A binder for this site must pair with exposed strand edges, where backbone hydrogen bonds compete with water, while fitting its side chains to a mix of greasy and charged neighbours. The target is the N-acetyltransferase domain of mycothiol acetyltransferase from Catenulispora acidiphila. All structures and binding effects here are computed from modelled interfaces, and none is measured.

Target sequence: IRIATFRPGVDDEAWVEVNARAFAHHPEQGSMTVQDLRDRMAEPWFDPEGFFLAWRGAKLAGFHWTKVHDHSAYGDGPVGEVYVVGLDPAEQGHGLGRTLTEVGLRHLHDRGLGEVILYVEADNTPAVAVYTKLGFTRRSADVMYQL

Starting binder, 94 residues: SERRYLRVFLDEDPASFTPEERREILRLARRLAGLPPDMKPKVVRPHDDVLVANYGSDSSLPRDGGRATITIAGRPVTVNASVIGEEDLPFRVN

Predicted structure:
Amino acid sequence: IRIATFRPGVDDEAWVEVNARAFAHHPEQGSMTVQDLRDRMAEPWFDPEGFFLAWRGAKLAGFHWTKVHDHSAYGDGPVGEVYVVGLDPAEQGHGLGRTLTEVGLRHLHDRGLGEVILYVEADNTPAVAVYTKLGFTRRSADVMYQL
Amino acid sequence: SERRYLRVFLDEDPASFTPEERREILRLARRLAGLPPDMKPKVVRPHDDVLVANYGSDSSLPRDGGRATITIAGRPVTVNASVIGEEDLPFRVN
Repeated sequence: IRIATFRPGVDDEAWVEVNARAFAHHPEQGSMTVQDLRDRMAEPWFDPEGFFLAWRGAKLAGFHWTKVHDHSAYGDGPVGEVYVVGLDPAEQGHGLGRTLTEVGLRHLHDRGLGEVILYVEADNTPAVAVYTKLGFTRRSADVMYQL
Repeated sequence: SERRYLRVFLDEDPASFTPEERREILRLARRLAGLPPDMKPKVVRPHDDVLVANYGSDSSLPRDGGRATITIAGRPVTVNASVIGEEDLPFRVN
């Protein structure tokens, strides 16, 4: 497994394909298109140096996409986010998810961020347990209503 | 295809509220987000938890949108609400 950063215009389709497999049971996340990816790449916060890809040879095995929220959005300091972590289903159960998570957290820590957040479905008990062991605690709920 | 969502952050567990209390919170959230008080949005999924790894600094609640604190059953509940597009939905970790 080789970890590298995302290359805009080069890795786009590979990411879309692995994201679809990783989130096959979450169509709101897994149905993201190349255009959807490019729209997010155009946002001011996008930083390919904080977008990590795990390669097994030529095959994309997983990823961790980080995000930084600027000072004005979250009070006195910038806030980092574990934005998306995904694995090809064939790569699950071998510690790659933890490795990718730690790589992104180290990146955010090296940026001097005092706070890192993430969003996890409240009933995803296994995932909550993983992040709790990494030092995360619950601070709030995020409730969505469709208009 | 421009679906919109009312996004509501709460500093308390939504499961701890009665249905009447949830209606009160939703009424406040609609007001904070500038929506009509009679609009009836639909809950589309279980809520997400926001987890924080704090390295010695600030509050994790967003400052964007409307924010208010109300008292429900003798305890303060802080509500932050805004309207977002589908492109702004948070991704979730697994």

In the starting model, binder residues 4–10 run along target residues 141–147, and binder residues 48–53 lie between target segments 116–120 and 137–142. The binder's tail reaches toward target Y83 and Y131. Every change is made in the binder, on the best design so far.

The variant R3K, L6D, R7Y comes out far behind in the prediction. No reliable complex emerges, so only the old contacts offer clues. Binder R3 only grazes the target, but L6 lies against target Y145 and L147, and R7 forms a salt bridge with target D142. Putting a carboxylate in a greasy spot and removing an ion pair could both contribute.

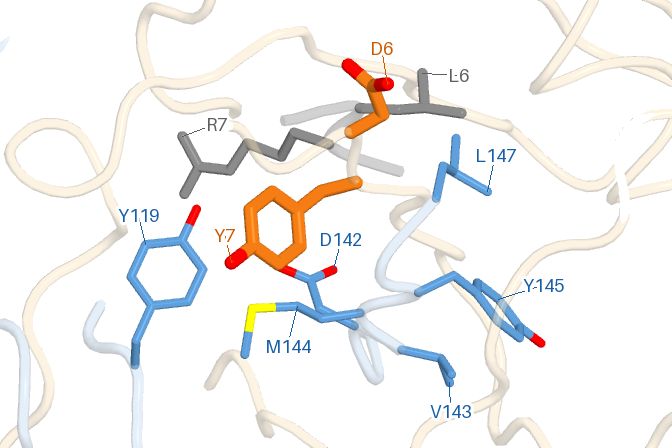
R7Y and L6D near target D142, Y145 and L147, with old side chains gray, new ones orange and target residues blue. Each close-up shows one of several predicted models, with close polar atoms joined by dashes; the text follows the consensus of the predictions, so the two can differ.

With V93Y, predicted affinity decreases sharply. The original valine sits among target V82, L118, V120 and Y131 while its backbone pairs with target Y119. The variant has no dependable placement, and since the change stands alone, a reasonable inference is that tyrosine is too bulky for this hydrophobic niche.

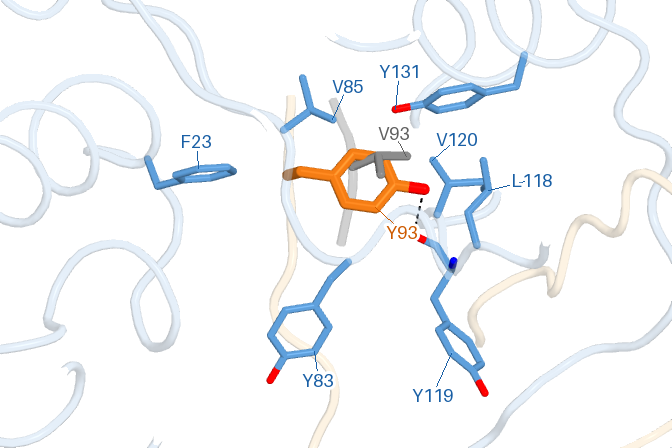
V93Y among target L118, Y119, V120 and Y131.

Together, L35F and F91E rank lower. Binder position 35 touches target L147 with either side chain. In the tail, F91 spans target Q29, M32, R40, Y83 and V84, whereas glutamate keeps Y83 and forms a salt bridge with R40. The ion pair probably fails to repay the lost aromatic surface, though L35F may share the cost.

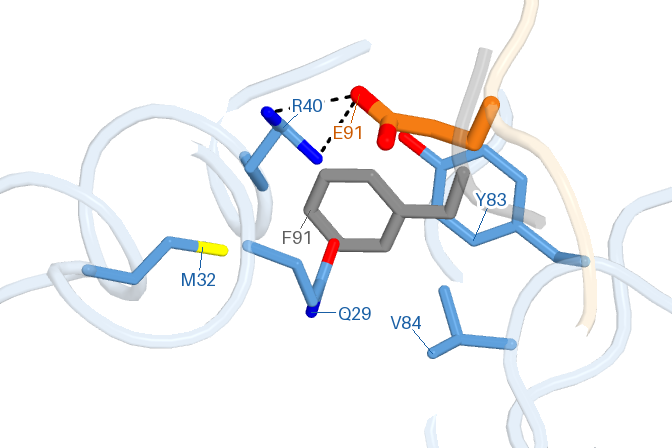
F91E beside target Q29, M32, R40, Y83 and V84.

The pair A53L, R92M is expected to give a weaker binder. In the binder's strand, L53 keeps the backbone bond to target V116 and extends its contacts from target F136 to L105 and G135. In the tail, M92 still touches target Y119 but cannot reproduce arginine's salt bridge with target E121. That lost charge pairing looks the likelier cause.

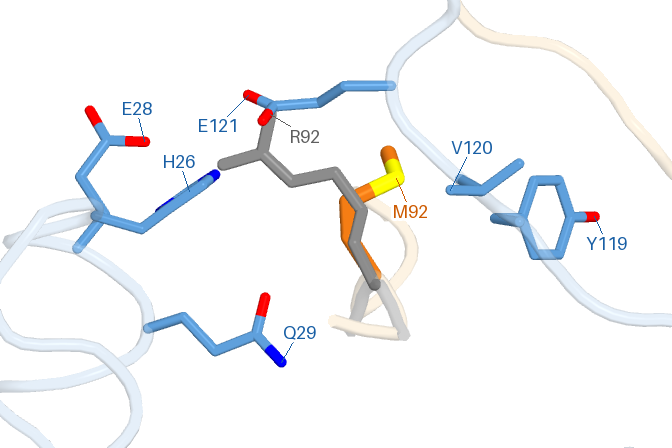
R92M near target Q29, Y119, V120 and E121.

Combining E12A, N54G and A68G is predicted to be beneficial, and this becomes the best design so far. Binder position 12 bonds to target R138 through its backbone, which alanine preserves. Position 54 remains marginal near target G114, and position 68 has no lasting target contact. Elsewhere, binder N94 meets target F23, while binder R7 loses a hydrogen bond to target Y119. These contacts do not explain the gain.

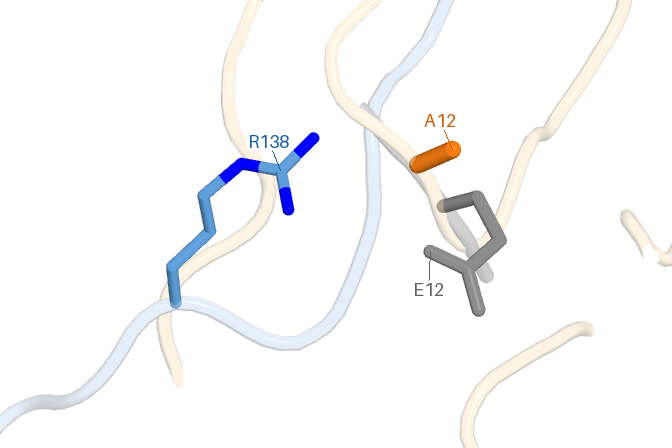
E12A next to target R138.

The variant Y5E, L61F, P90A ranks much lower. Its binding geometry is too uncertain to read. Beforehand, binder Y5 covers target M144, Y145 and Q146, P90 rests against target Y119 and M144, and L61 is peripheral. Replacing the aromatic ring with a charge and trimming the rigid proline are both plausible liabilities.

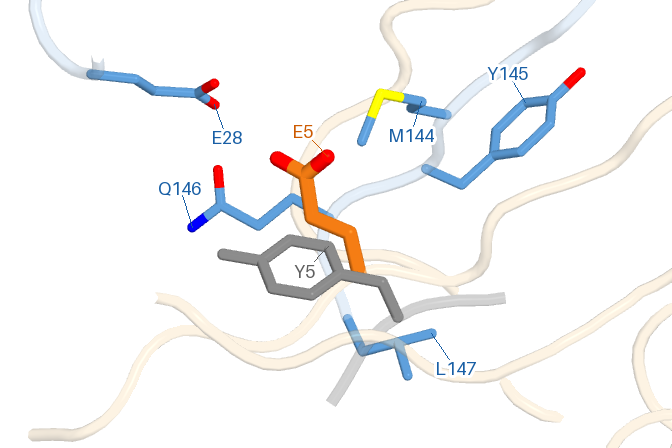
Y5E alongside target M144, Y145 and Q146.

For K42V, G54L and G56K, the prediction is strongly deleterious. Again the model finds no trustworthy arrangement. Binder K42 pairs with target Q146 through its backbone, and both glycines merely brush the area around target E115. Side chains there might restrict the loop leaving the strand, but the old contacts give no clear explanation.

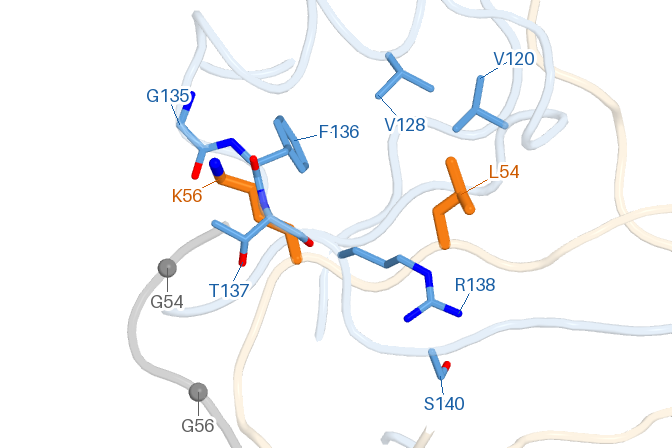
G54L and G56K, with the variant laid onto the earlier design's pose, near target F136, T137 and R138.

A much weaker binder is expected from H47L, D48Y and G56V. Binder H47 has a backbone bond to target A122, which disappears with leucine. Binder D48 sits close to the like-charged target D142, yet also pairs with its backbone. Tyrosine removes the repulsion but loses that pairing, lying instead against target E121, A122 and A141. Binder position 56 stays marginal. The disrupted entry into the strand probably outweighs any electrostatic relief.

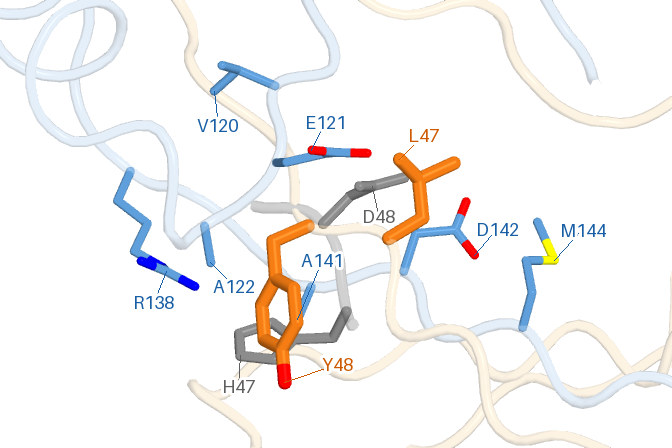
D48Y and H47L near target E121, A122, A141 and D142.

Predicted affinity decreases steeply with R3I, L6K and R7A. No credible complex is available to inspect. The changes replace binder R3 beside target Q146, put a charge where L6 meets target Y145 and L147, and remove R7's salt bridge to target D142. Both charges tried at position 6 accompany large losses, suggesting a need for a hydrophobic residue, although R3 and R7 change each time too.

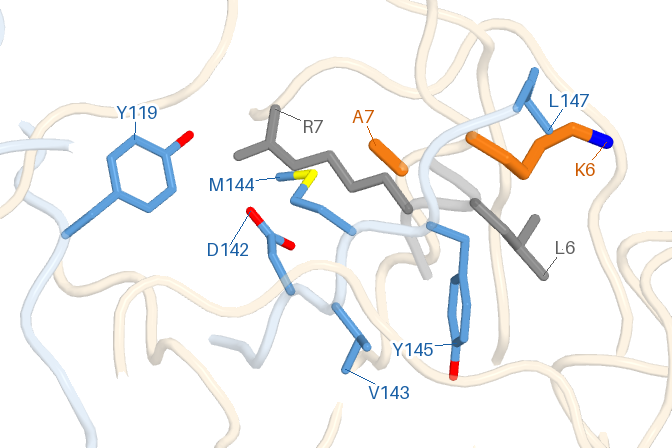
L6K and R7A along target D142, M144, Y145 and L147.

The variant A53L, L61F comes out ahead in the prediction and is carried forward. Here the binder strand slips by two residues: L53 pairs with target L118 instead of V116 and nestles against target V120, F136, T137 and R138. Binder F61 only skims target A73, Y74 and G75. Better hydrophobic filling may help, but the shift prevents a simple assignment of credit. Both changes appeared earlier in losing variants, which shows how companions can obscure an edit's effect.

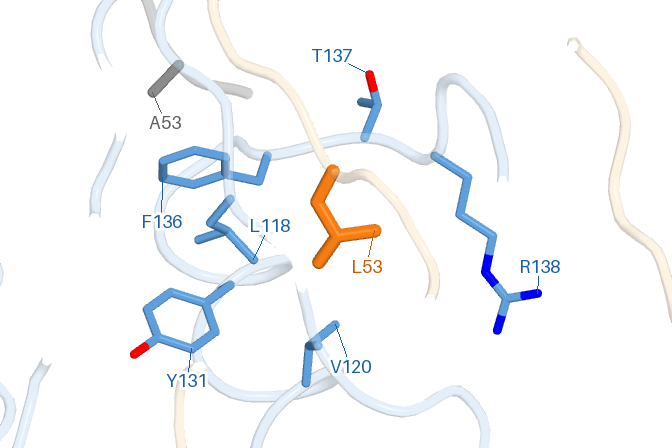
A53L, with the old binder laid onto the new pose, among target L118, V120, F136 and R138.

On its own, Y55L is predicted to be neutral and is not kept. In the shifted strand, binder Y55 pairs with target V116 and touches target G135 and F136. Leucine preserves all of this and also reaches target L105, so the aromatic ring seems dispensable.

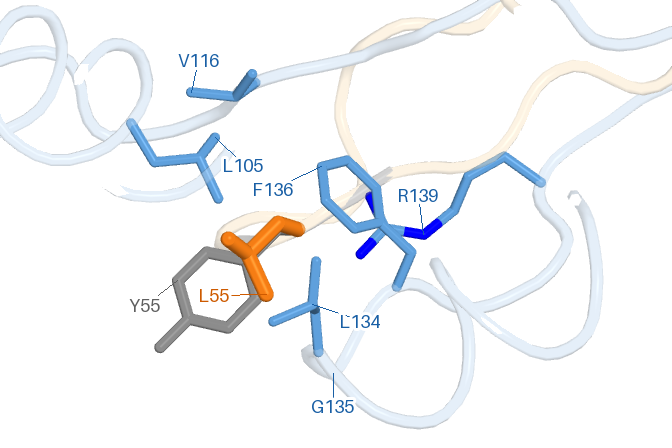
Y55L beside target L105, V116, G135 and F136.

L10Y with E87P ranks about level, leaving the best design so far unchanged. Binder Y10 retains the backbone bond to target A141 and adds side-chain contact with A141 and V143. Binder position 87 moves from the fringe of target R40 to touch target M144. Losses elsewhere, including binder V50 against target V120, may cancel these additions.

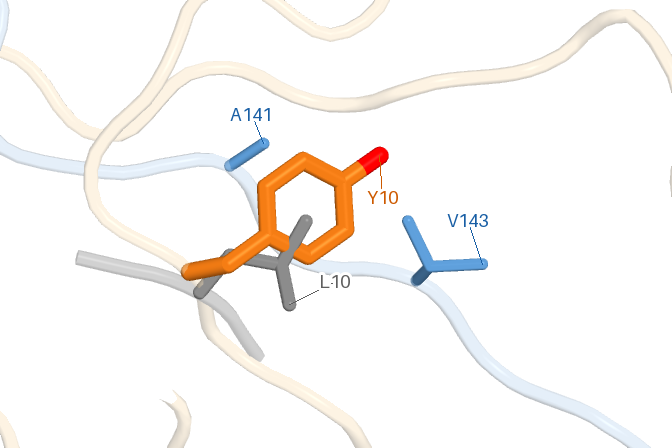
L10Y next to target A141 and V143.

With Y55K, predicted affinity increases greatly, and the change is kept. The lysine itself hardly engages the target, hovering near G114, E115 and R139 without tyrosine's backbone bond to V116. Meanwhile the strand returns to its original register, binder V44 and R45 gain backbone bonds to target M144, and R45 forms a salt bridge with target E28. Lysine may suit the hydrophobic patch around target F136 less well than tyrosine or leucine, thereby favoring a better overall alignment.

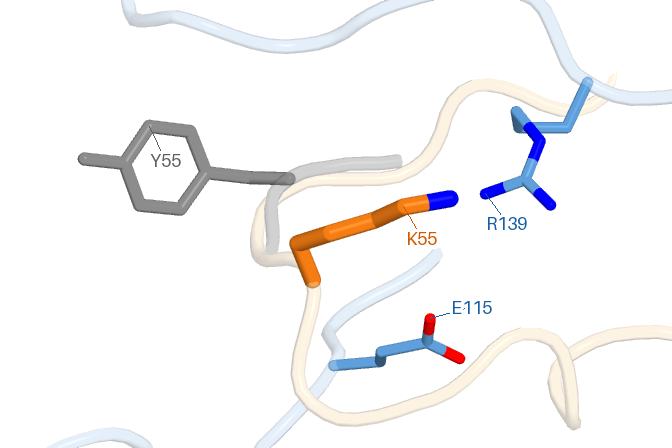
Y55K, with the old binder laid onto the new pose, near target E115 and R139.

The pair P90V, V93M falls far behind in the prediction. Binder position 90 leaves target Y119 for Q29 and M32. Binder M93 still reaches target Y131 and adds V85, but loses L118, V120 and the backbone bond to Y119. The tail appears displaced, consistent with a niche too tight for methionine or tyrosine, although losing proline could also unseat it.

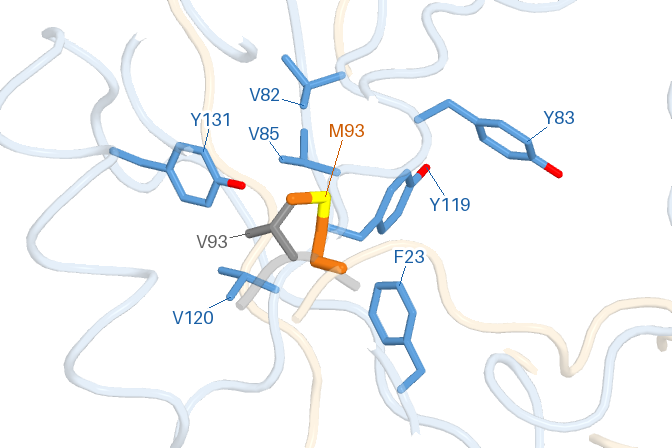
V93M among target V85, Y119, V120 and Y131.

A12M with R92N is predicted to be highly deleterious. Binder position 12 is peripheral with either residue. Binder R92 forms salt bridges with target E28 and E121, while the shorter, neutral asparagine offers hydrogen bonds to target H26 and the Y119 backbone instead. Binder R45 also loses hold of target M144. As with methionine at position 92, the missing positive charge is a likely cause, though neither replacement is isolated.

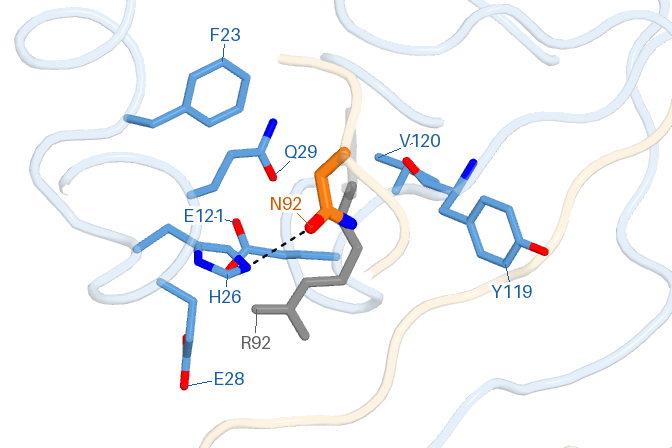
R92N near target H26, E28, Y119 and E121.

The best design overall is the Y55K variant, which also carries E12A, A53L, N54G, L61F and A68G. It is expected to be a far stronger binder than the start.

Final binder: SERRYLRVFLDADPASFTPEERREILRLARRLAGLPPDMKPKVVRPHDDVLVLGKGSDSSFPRDGGRGTITIAGRPVTVNASVIGEEDLPFRVN

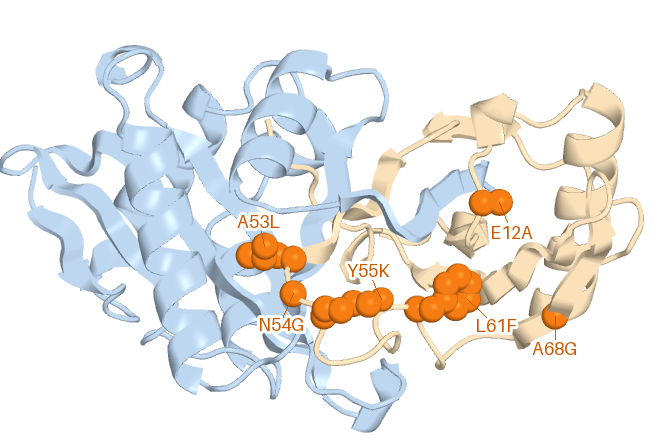
The whole final complex, with the target pale blue, the binder pale orange and side chains that differ from the start as orange spheres.

For this target, the predictions favor continuous backbone pairing from binder residues 4–10, 42–45 and 47–53. They favor aromatic Y5 and hydrophobic L6 along target M144–L147, leucines at binder positions 51 and 53 against target F136, and lysine at 55, which appears to help set the strand's register. In the binder's tail, they favor proline at 90, an aromatic ring at 91, arginine at 92 facing target E28 and E121, and compact valine at 93 against target L118, V120 and Y131.

The clearest thing to avoid is tyrosine's bulk at binder position 93. Evidence from combined changes also argues against charges at 5, 6 or 91, loss of arginine at 7 or 92, and replacements at 47 and 48 that break backbone pairing.